Researcher: The target is a PadR family transcriptional regulator from Planctomycetota: MPPRMADKLERDLSVGTAWLVVLAVIAGADEAIHGYEIARRLADDAPEGLSFKQGTLYPMLRAMEADGLIRSSLVPSTEGPARKCFVLTPDGRRVLSAWTDTWRRTSRWVNRIVGGLDAGR

The starting nanobody, numbered sequentially along its chain, is: QVQLQESGGGLVQAGGSLRLSCAASGQTRIVFAMGWFRQAPGKEREFVALIRLGSGITYYADSVQGRFTISRDNAETTVYLQMNSLKPEDTAVYYCAALLPPFGSLGLRIAYWGQGTQVTVSS

Co-folded model of the target and the binder:
Amino acid sequence: MPPRMADKLERDLSVGTAWLVVLAVIAGADEAIHGYEIARRLADDAPEGLSFKQGTLYPMLRAMEADGLIRSSLVPSTEGPARKCFVLTPDGRRVLSAWTDTWRRTSRWVNRIVGGLDAGR
Amino acid sequence: QVQLQESGGGLVQAGGSLRLSCAASGQTRIVFAMGWFRQAPGKEREFVALIRLGSGITYYADSVQGRFTISRDNAETTVYLQMNSLKPEDTAVYYCAALLPPFGSLGLRIAYWGQGTQVTVSS
């Protein structure tokens, strides 16, 4: 089912932040996290009007693993097949820190300019 | 926003050793990997060695494997190239490079270069 939330502005902003939020969700987990749980946490926390498309998550996880940012393992399950779970590598933690710093600076800058529009009225 | 400062180049006899250093300053947290390239007169710039600053994973050109060692300091802002068993064909200007992280379909990309340091190996 296609997501209702895919307009042009939302899509452009989502592309710029997708890698950051996925790495952040993996880093925030207490232990190795299953791909399904990553998708669930992204969906639950999405702002109204914005959504993270599930169809892009698994290719993104594969790309991140190929780049050495995350590492996967199979975790046994008593109720079904073993589950593929993920953790950050040291390279992944470095990238997350760098992207988080960049996002904070960029968002502060944007918010100051946008906020000035309201204040200048 | 990243500056690279090389040092340690010079003149050395064949069979000798040199240690190059490259110190990064500025927004060094955005740097994923650092490494060395070299350019001999009349030749194109070629890869020598690279180290991922987070993991410490290293890569070497075939021509220097076993003779050169790249390493990093604990702060992950300075990299070193230990060059042993130097040969006249190692003569070149050695450039430090800093690489940005992969992003989507964009792979590792060199974003910053040092000014280079001359290494001359006499026979």
């Amino acid at each position: 089912m296609p997501p209702r939330m895919a307009d042009k502005l939302e899509r452009d902003l989502s592309v710029g932040t997708a890698w950051l939020v996925v790495l952040a969700v993996i880093a925030g987990a207490d232990e190795a996290i299953h791909g399904y749980e990553i998708a669930r946490r992204l969906a639950d926390d999405a702002p109204e009007g914005l959504s993270f498309k599930q169809g892009t998550l698994y290719p993104m996880l594969r790309a991140m693993e190929a780049d050495g940012l995350i590492r996967s393992s199979l975790v046994p399950s008593t109720e079904g097949p073993a589950r593929k779970c993920f953790v950050l590598t040291p390279d992944g933690r470095r990238v997350l820190s760098a992207w988080t710093d960049t996002w904070r600076r960029t968002s502060r800058w944007v918010n100051r300019i946008v906020g000035g529009l309201d204040a200048g009225r | 926003q990243v500056q690279l400062q090389e040092s340690g180049g010079g003149l050395v006899q064949a069979g000798g050793s040199l240690r190059l250093s490259c110190a990064a300053s500025g927004q060094t947290r955005i740097v994923f990997a650092m490494g060395w390239f070299r350019q001999a007169p009349g030749k194109e710039r070629e890869f020598v060695a690279l180290i991922r600053l987070g993991s410490g994973i290293t890569y070497y050109a075939d021509s220097v494997q076993g003779r050169f060692t790249i390493s990093r300091d604990n702060a992950e802002t300075t990299v070193y190239l230990q060059m042993n068993s130097l040969k006249p064909e190692d003569t070149a200007v050695y450039y430090c490079a800093a690489l940005l992280p992969p992003f989507g379909s964009l792979g590792l990309r060199i974003a910053y270069w040092g000014q280079g340091t001359q290494v001359t190996v006499s026979s």

Modeller: All structures and binding outcomes here come from a prediction model, and none is measured experimentally.

Researcher: What does G104K do in the binder's CDR3?

Modeller: Predicted affinity is essentially unchanged, so the starting design remains the reference. Glycine grazes the target's W19, and lysine only brushes V15, W19 and W99. The pose shifts: the binder's Q27 and I30 gain contacts with the target's D101, while others disappear, including the salt bridge from the binder's R29 to that aspartate. Gains and losses may cancel.

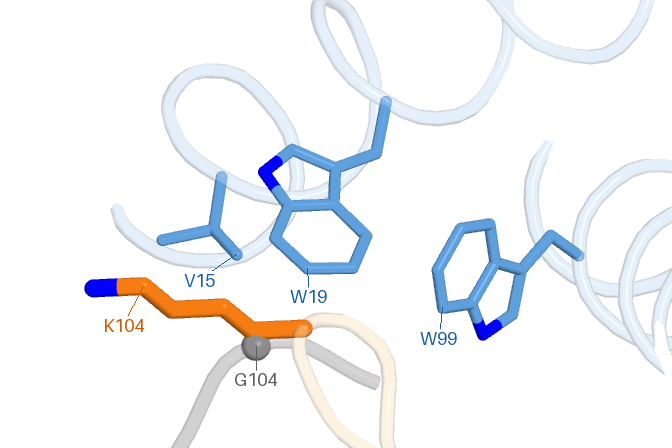
G104K by the target's V15, W19 and W99, with the old binder laid onto the new pose; old side chains are gray, new ones orange and target residues blue. These views use one predicted model apiece and draw its polar contacts as dashes; the text counts only contacts that most of the models share.

Researcher: And R52L+L53I, in CDR2?

Modeller: Computed binding drops sharply, and the model cannot place the binder reliably. In the reference, R52 forms a salt bridge with the target's D91 and a hydrogen bond to the backbone of D67, while L53 rests against the target's R94. Leucine can supply neither of arginine's polar interactions, a plausible cost, though either mutation could be responsible.

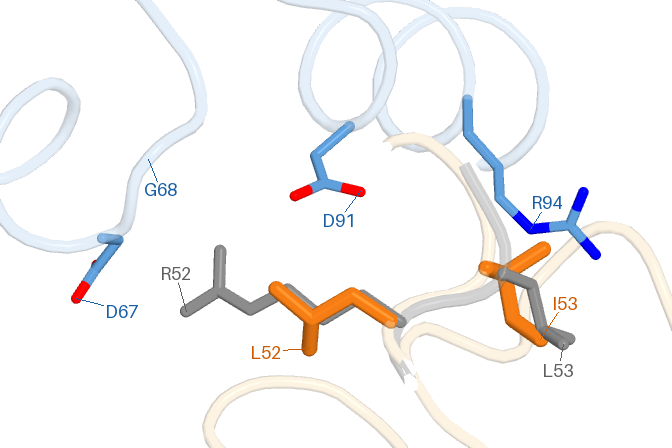
R52L+L53I laid onto the reference pose, near the target's D67, D91 and R94.

Researcher: What about L100Q in CDR3?

Modeller: It ranks higher and becomes the reference. Leucine has no stable target contact, and glutamine only skims the target's A98. Elsewhere, the binder's Q27 gains a hydrogen bond to the target's D101, and I30 settles against A98 and D101. The binder's R29 loses its salt bridge, and P102 leaves the target's D67. The benefit may be indirect, but G104K produces the same new CDR1 contacts without a gain, so they are an incomplete explanation.

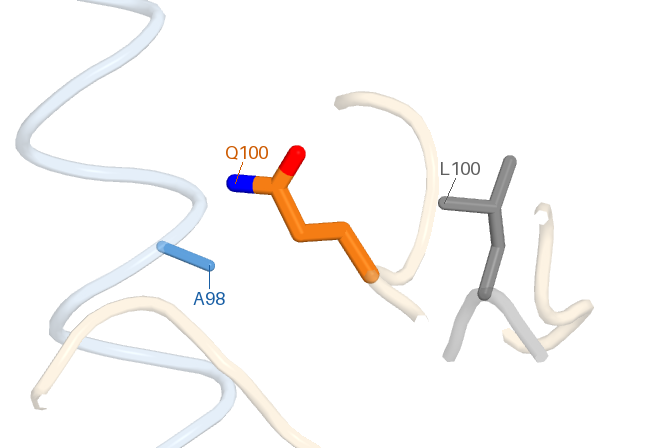
L100Q beside the target's A98.

Researcher: How does Q27N+I30T, in CDR1, compare?

Modeller: Predicted affinity rises, and both mutations are carried forward. Asparagine keeps glutamine's hydrogen bond to the target's D101 with a shorter side chain. Threonine lies against A98 and D101, as isoleucine does. Since the partners are the same, a smaller, more polar residue may simply sit better beside the aspartate, but neither mutation can be credited separately.

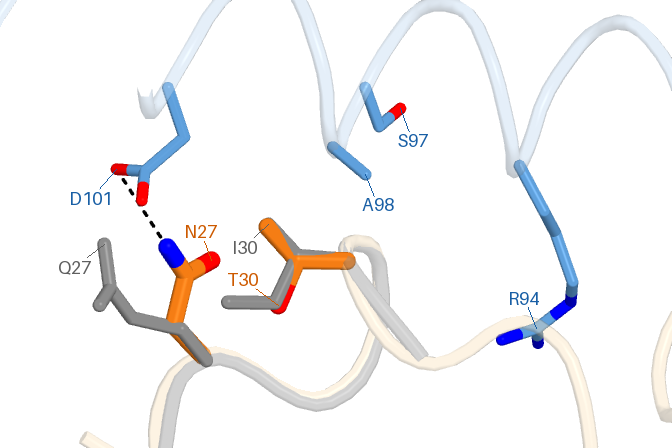
Q27N+I30T with the target's R94, S97, A98 and D101.

Researcher: What happens with A33S, also in CDR1?

Modeller: The ranking hardly moves, and the reference stays. Neither alanine nor serine makes a steady contact with the target, so the added hydroxyl has no evident partner there.

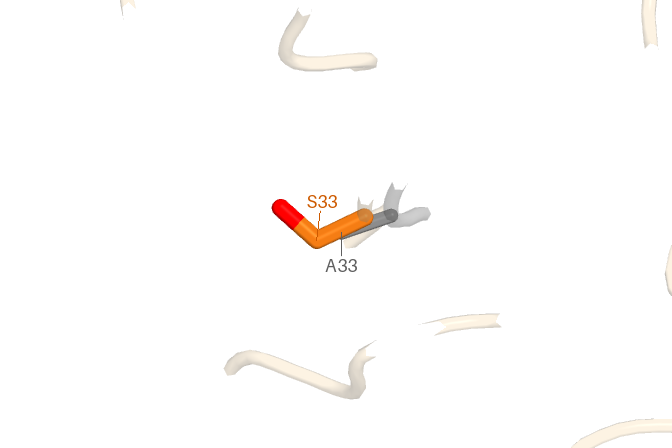
A33S, with no target residue close enough to draw.

Researcher: And L106Y in CDR3?

Modeller: Computed binding goes down. Leucine lies against the target's D67 and W99; tyrosine keeps both and also reaches W19 and L69. Touching more residues need not mean fitting better, and the broad, rigid ring may suit this space less well than leucine does.

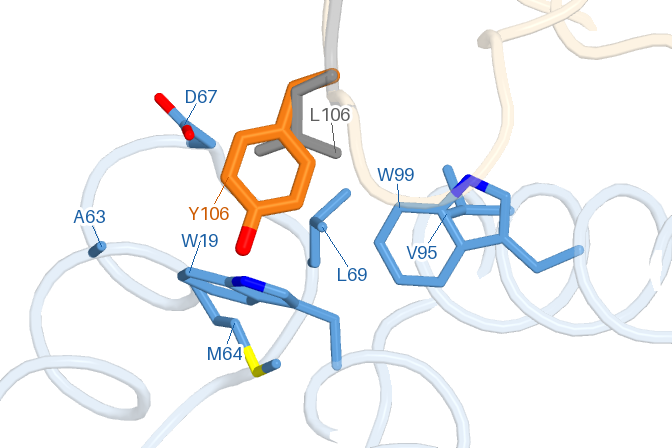
L106Y among target residues including W19, D67, L69 and W99.

Researcher: What about L106Q at the same position?

Modeller: By the model, that mutant is much less likely to bind. Glutamine holds no lasting contact with the target, so leucine's packing on D67 and W99 is gone. Although similar in size, it ends in a polar amide, which probably makes a poor substitute for hydrocarbon against the tryptophan.

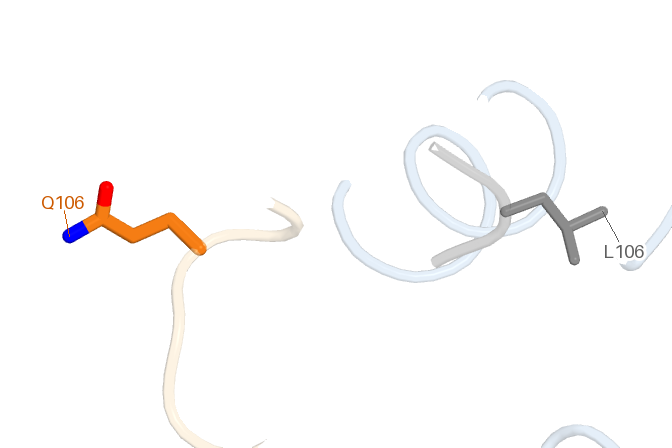
L106Q, with the old binder laid onto the new pose and no target residue close enough to draw.

Researcher: And G104P+L106K together?

Modeller: Predicted affinity holds about level, leaving the reference in place. Proline, like glycine, only grazes the target. Lysine gives up leucine's contact with the target's W99, but lies against W19 and forms a salt bridge with D67. The binder's R52 also stops packing on the target's D91. Lysine's hydrocarbon stem and charged tip may compensate in a way glutamine cannot, though proline's share is unknown.

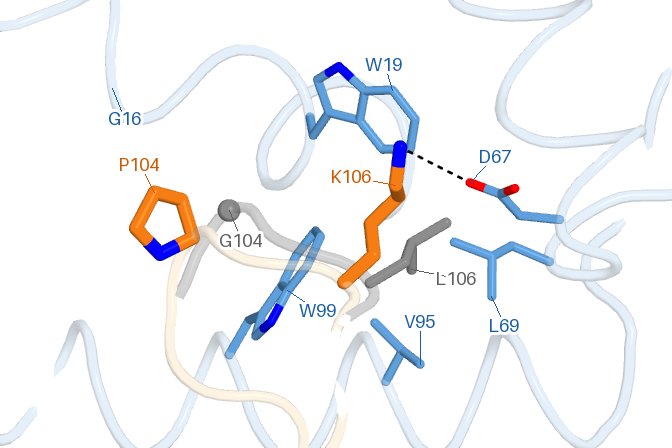
G104P+L106K near the target's G16, W19, D67 and W99.

Researcher: What does V31Q do in CDR1?

Modeller: It ranks lower. Both residues hydrogen-bond to the target's R94 through their backbone, and the binder's P101 even gains a contact with the target's W99. The contacts don't explain the decline; perhaps compact valine supports the loop's shape better.

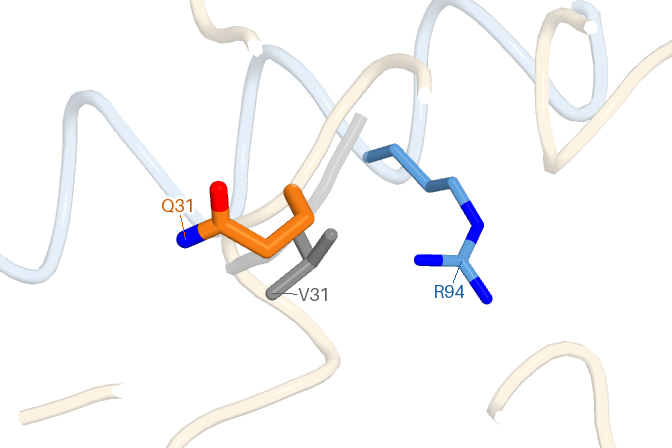
V31Q beside the target's R94.

Researcher: How does R29L fare in that loop?

Modeller: Computed binding falls steeply, with no dependable pose. In the reference, this arginine only brushes the target's R94 and S97, so direct contacts hardly account for the loss. An exposed position may favor a charged side chain over a greasy one, but that is conjecture.

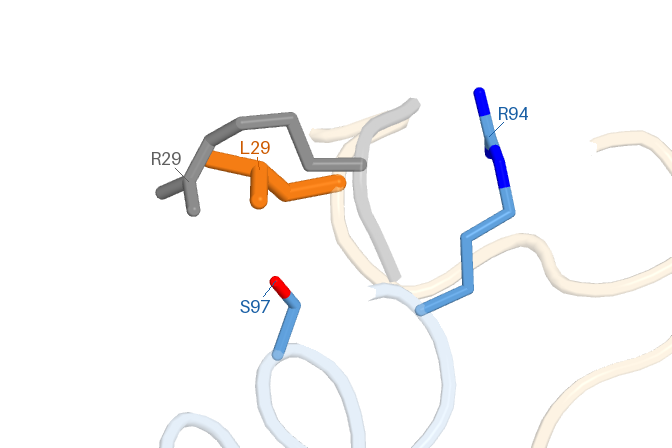
R29L laid onto the reference pose, near the target's R94 and S97.

Researcher: And F103Q in CDR3?

Modeller: Predicted affinity falls a long way, and the binder's placement becomes uncertain. The phenylalanine nestles among the target's G16, L20, W99, T102 and W103. That largely nonpolar, aromatic patch suits a flat hydrophobic ring. Glutamine would cover less of it and bring an amide that needs hydrogen-bond partners, so the mutant probably loses an anchor.

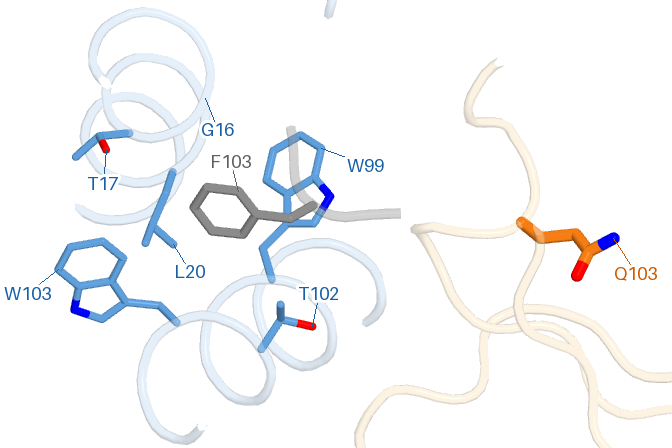
F103Q laid onto the reference pose, among the target's G16, T17, L20, W99, T102 and W103.

Researcher: What about L53V in CDR2?

Modeller: It ranks far lower, and the model settles on no convincing pose. Leucine leans on the target's R94, whose long stem offers a surface for hydrophobic packing. Valine is shorter and branches next to the backbone, so it may miss that surface or disturb the loop. The isoleucine in R52L+L53I also branches there, so that result need not be due to losing R52 alone.

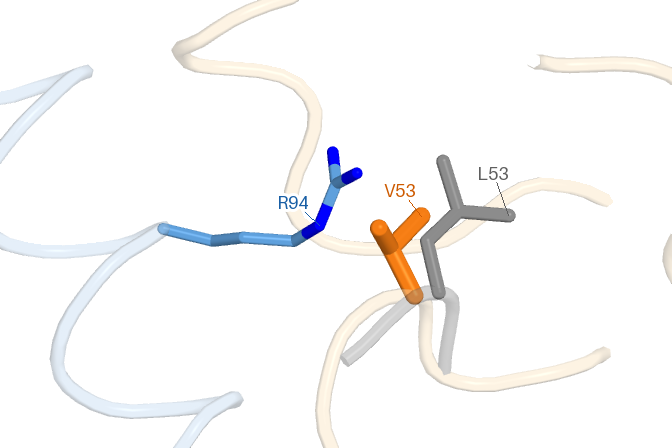
L53V laid onto the reference pose, beside the target's R94.

Researcher: What comes of T28I+T30R in CDR1?

Modeller: Computed binding goes down heavily. Isoleucine preserves the backbone hydrogen bond to the target's R94. Arginine keeps threonine's packing on A98 and D101 and adds a salt bridge to D101, but also comes close to the target's positively charged R105. The target's W99 gains the binder's P101 as a partner and loses L106. Repulsion may outweigh the salt bridge, or losing the hydroxyl of T28 may matter.

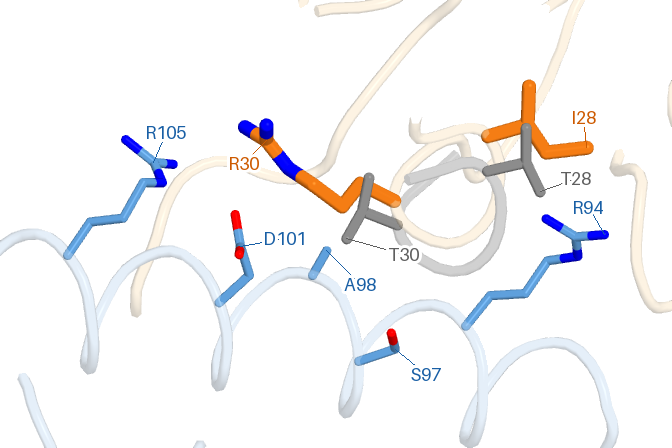
T28I+T30R with the target's R94, S97, A98, D101 and R105.

Researcher: And T30D+G104V, across CDR1 and CDR3?

Modeller: The model finds this mutant far less likely to bind and gives it no reliable pose. Aspartate would put a negative charge where threonine touches the target's A98 and negatively charged D101. Valine adds bulk where glycine skims the target's G16, W19 and W99. Position 104 takes lysine or proline in other mutants without a net loss, so I suspect charge repulsion, though valine could contribute.

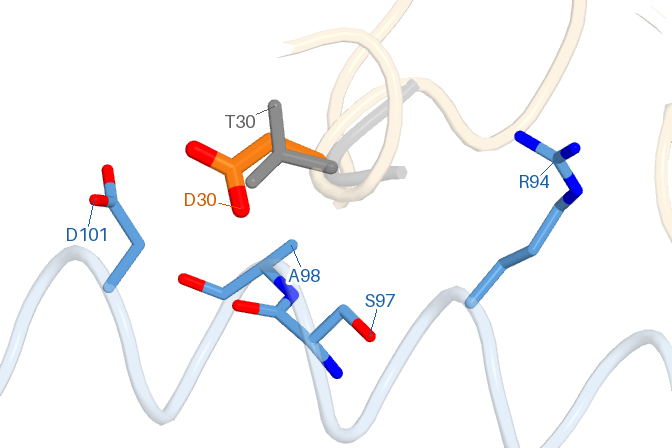
T30D from this pair, laid onto the reference pose near the target's R94, S97, A98 and D101.

Researcher: What does P102I do in CDR3?

Modeller: Predicted affinity goes up, making this the new reference. Isoleucine keeps proline's backbone hydrogen bond to the target's W99, and the changes appear in its neighbors. The binder's P101 now packs against W99, and G104 gains a backbone hydrogen bond to the target's W19, while L106 loses touch with D67. Removing proline's ring may free the loop to settle against the two tryptophans.

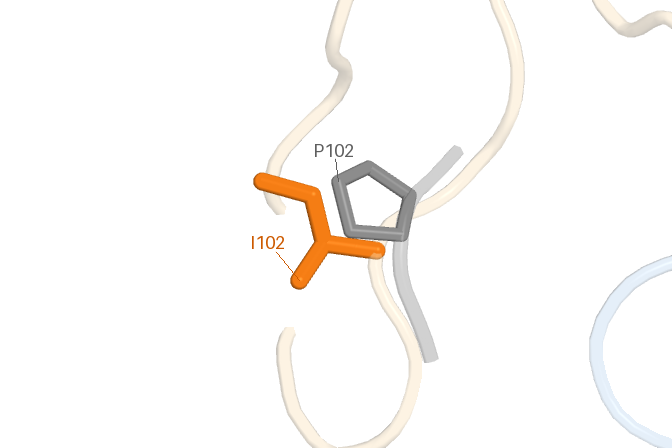
P102I, with no target residue close enough to draw.

Researcher: How about F32Y+F103N, in CDR1 and CDR3?

Modeller: The ranking drops a long way, and no trustworthy pose emerges. The binder's F32 lies against the target's D91 and V95, where tyrosine would have to fit an extra hydroxyl. F103 covers the target's G16, T17, L20, W99, T102 and W103, a patch that small, polar asparagine is unlikely to fill. Given F103Q, losing that ring could be enough, so tyrosine's own effect remains open.

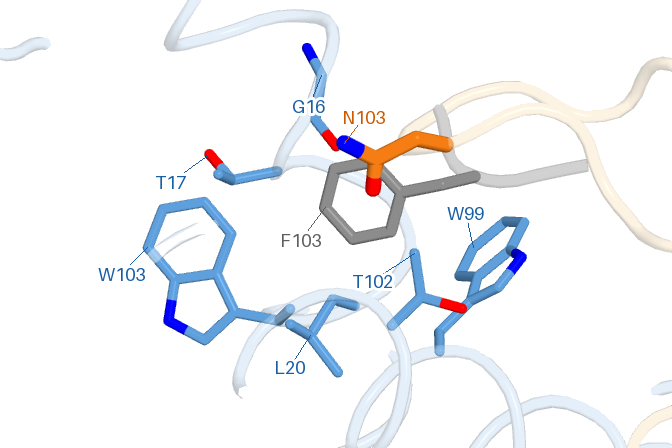
F103N from this pair, among the target's G16, T17, L20, W99, T102 and W103.

Researcher: And G54L in CDR2?

Modeller: Computed binding declines. Glycine just grazes the target's P90, D91 and R94, whereas leucine packs against P90 and R94. Meanwhile, the binder's CDR1 loses its hydrogen bonds from N27 to D101 and from T28 to R94, along with the contact of T30 with A98. The added bulk seems to win local packing by displacing the neighboring loop.

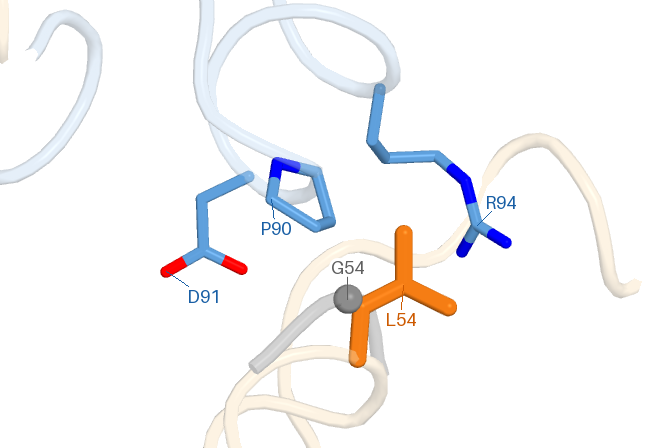
G54L beside the target's P90, D91 and R94.

Researcher: What about T28V+L53F, in CDR1 and CDR2?

Modeller: Predicted affinity falls. Valine retains the backbone hydrogen bond to the target's R94, and phenylalanine rests on R94 as leucine does. However, the binder's R52 loses its hydrogen bond to the target's D67 and its packing on D91, and G104 loses its bond to W19. The larger ring may nudge the binder out of position, but the missing threonine hydroxyl could also matter.

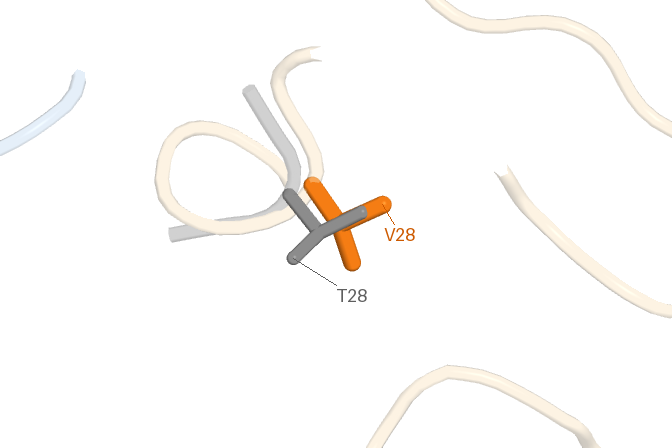
T28V from this pair, with no target residue close enough to draw.

Researcher: Which design is best overall?

Modeller: The one carrying Q27N+I30T+L100Q+P102I. It ranks far above the start, and its predicted interface is confident. Its sequence is: QVQLQESGGGLVQAGGSLRLSCAASGNTRTVFAMGWFRQAPGKEREFVALIRLGSGITYYADSVQGRFTISRDNAETTVYLQMNSLKPEDTAVYYCAALQPIFGSLGLRIAYWGQGTQVTVSS

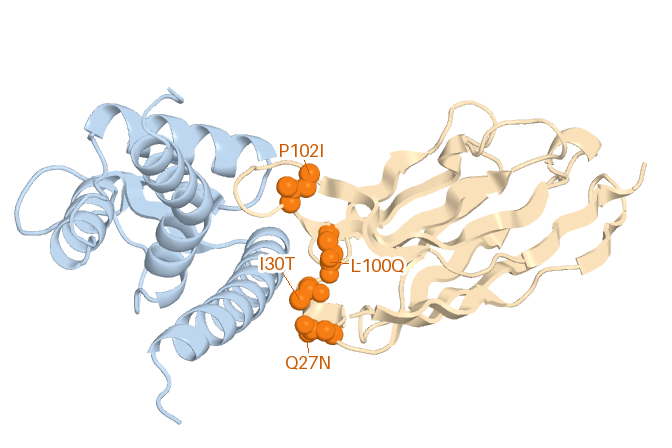
The final complex, with the target pale blue, the binder pale orange and side chains that differ from the start as orange spheres.

Researcher: What does this target want from a binder?

Modeller: The predictions favor an aromatic ring at binder position 103, on the hydrophobic patch around the target's L20, W99 and W103. Nearby, they favor isoleucine over proline at 102, glutamine over leucine at 100, and leucine over tyrosine or glutamine at 106.

The target's D91 and R94 form a second focus. D91 pairs with the binder's R52, hydrogen-bonds to S55 and supports F32. R94 takes packing from the binder's L53, a salt bridge from framework E76, and backbone hydrogen bonds from T28 and V31. Beside the target's D101, the model prefers small, neutral, polar residues, as in the N27 and T30 pair.

The changes to avoid are polar amides at binder positions 31 and 103, a shorter side chain at 53, bulk at 54, leucine in place of R29, and probably either charge at 30. Extra contacts alone are a poor guide, since the predictions favor mutations that preserve the fit of all three loops.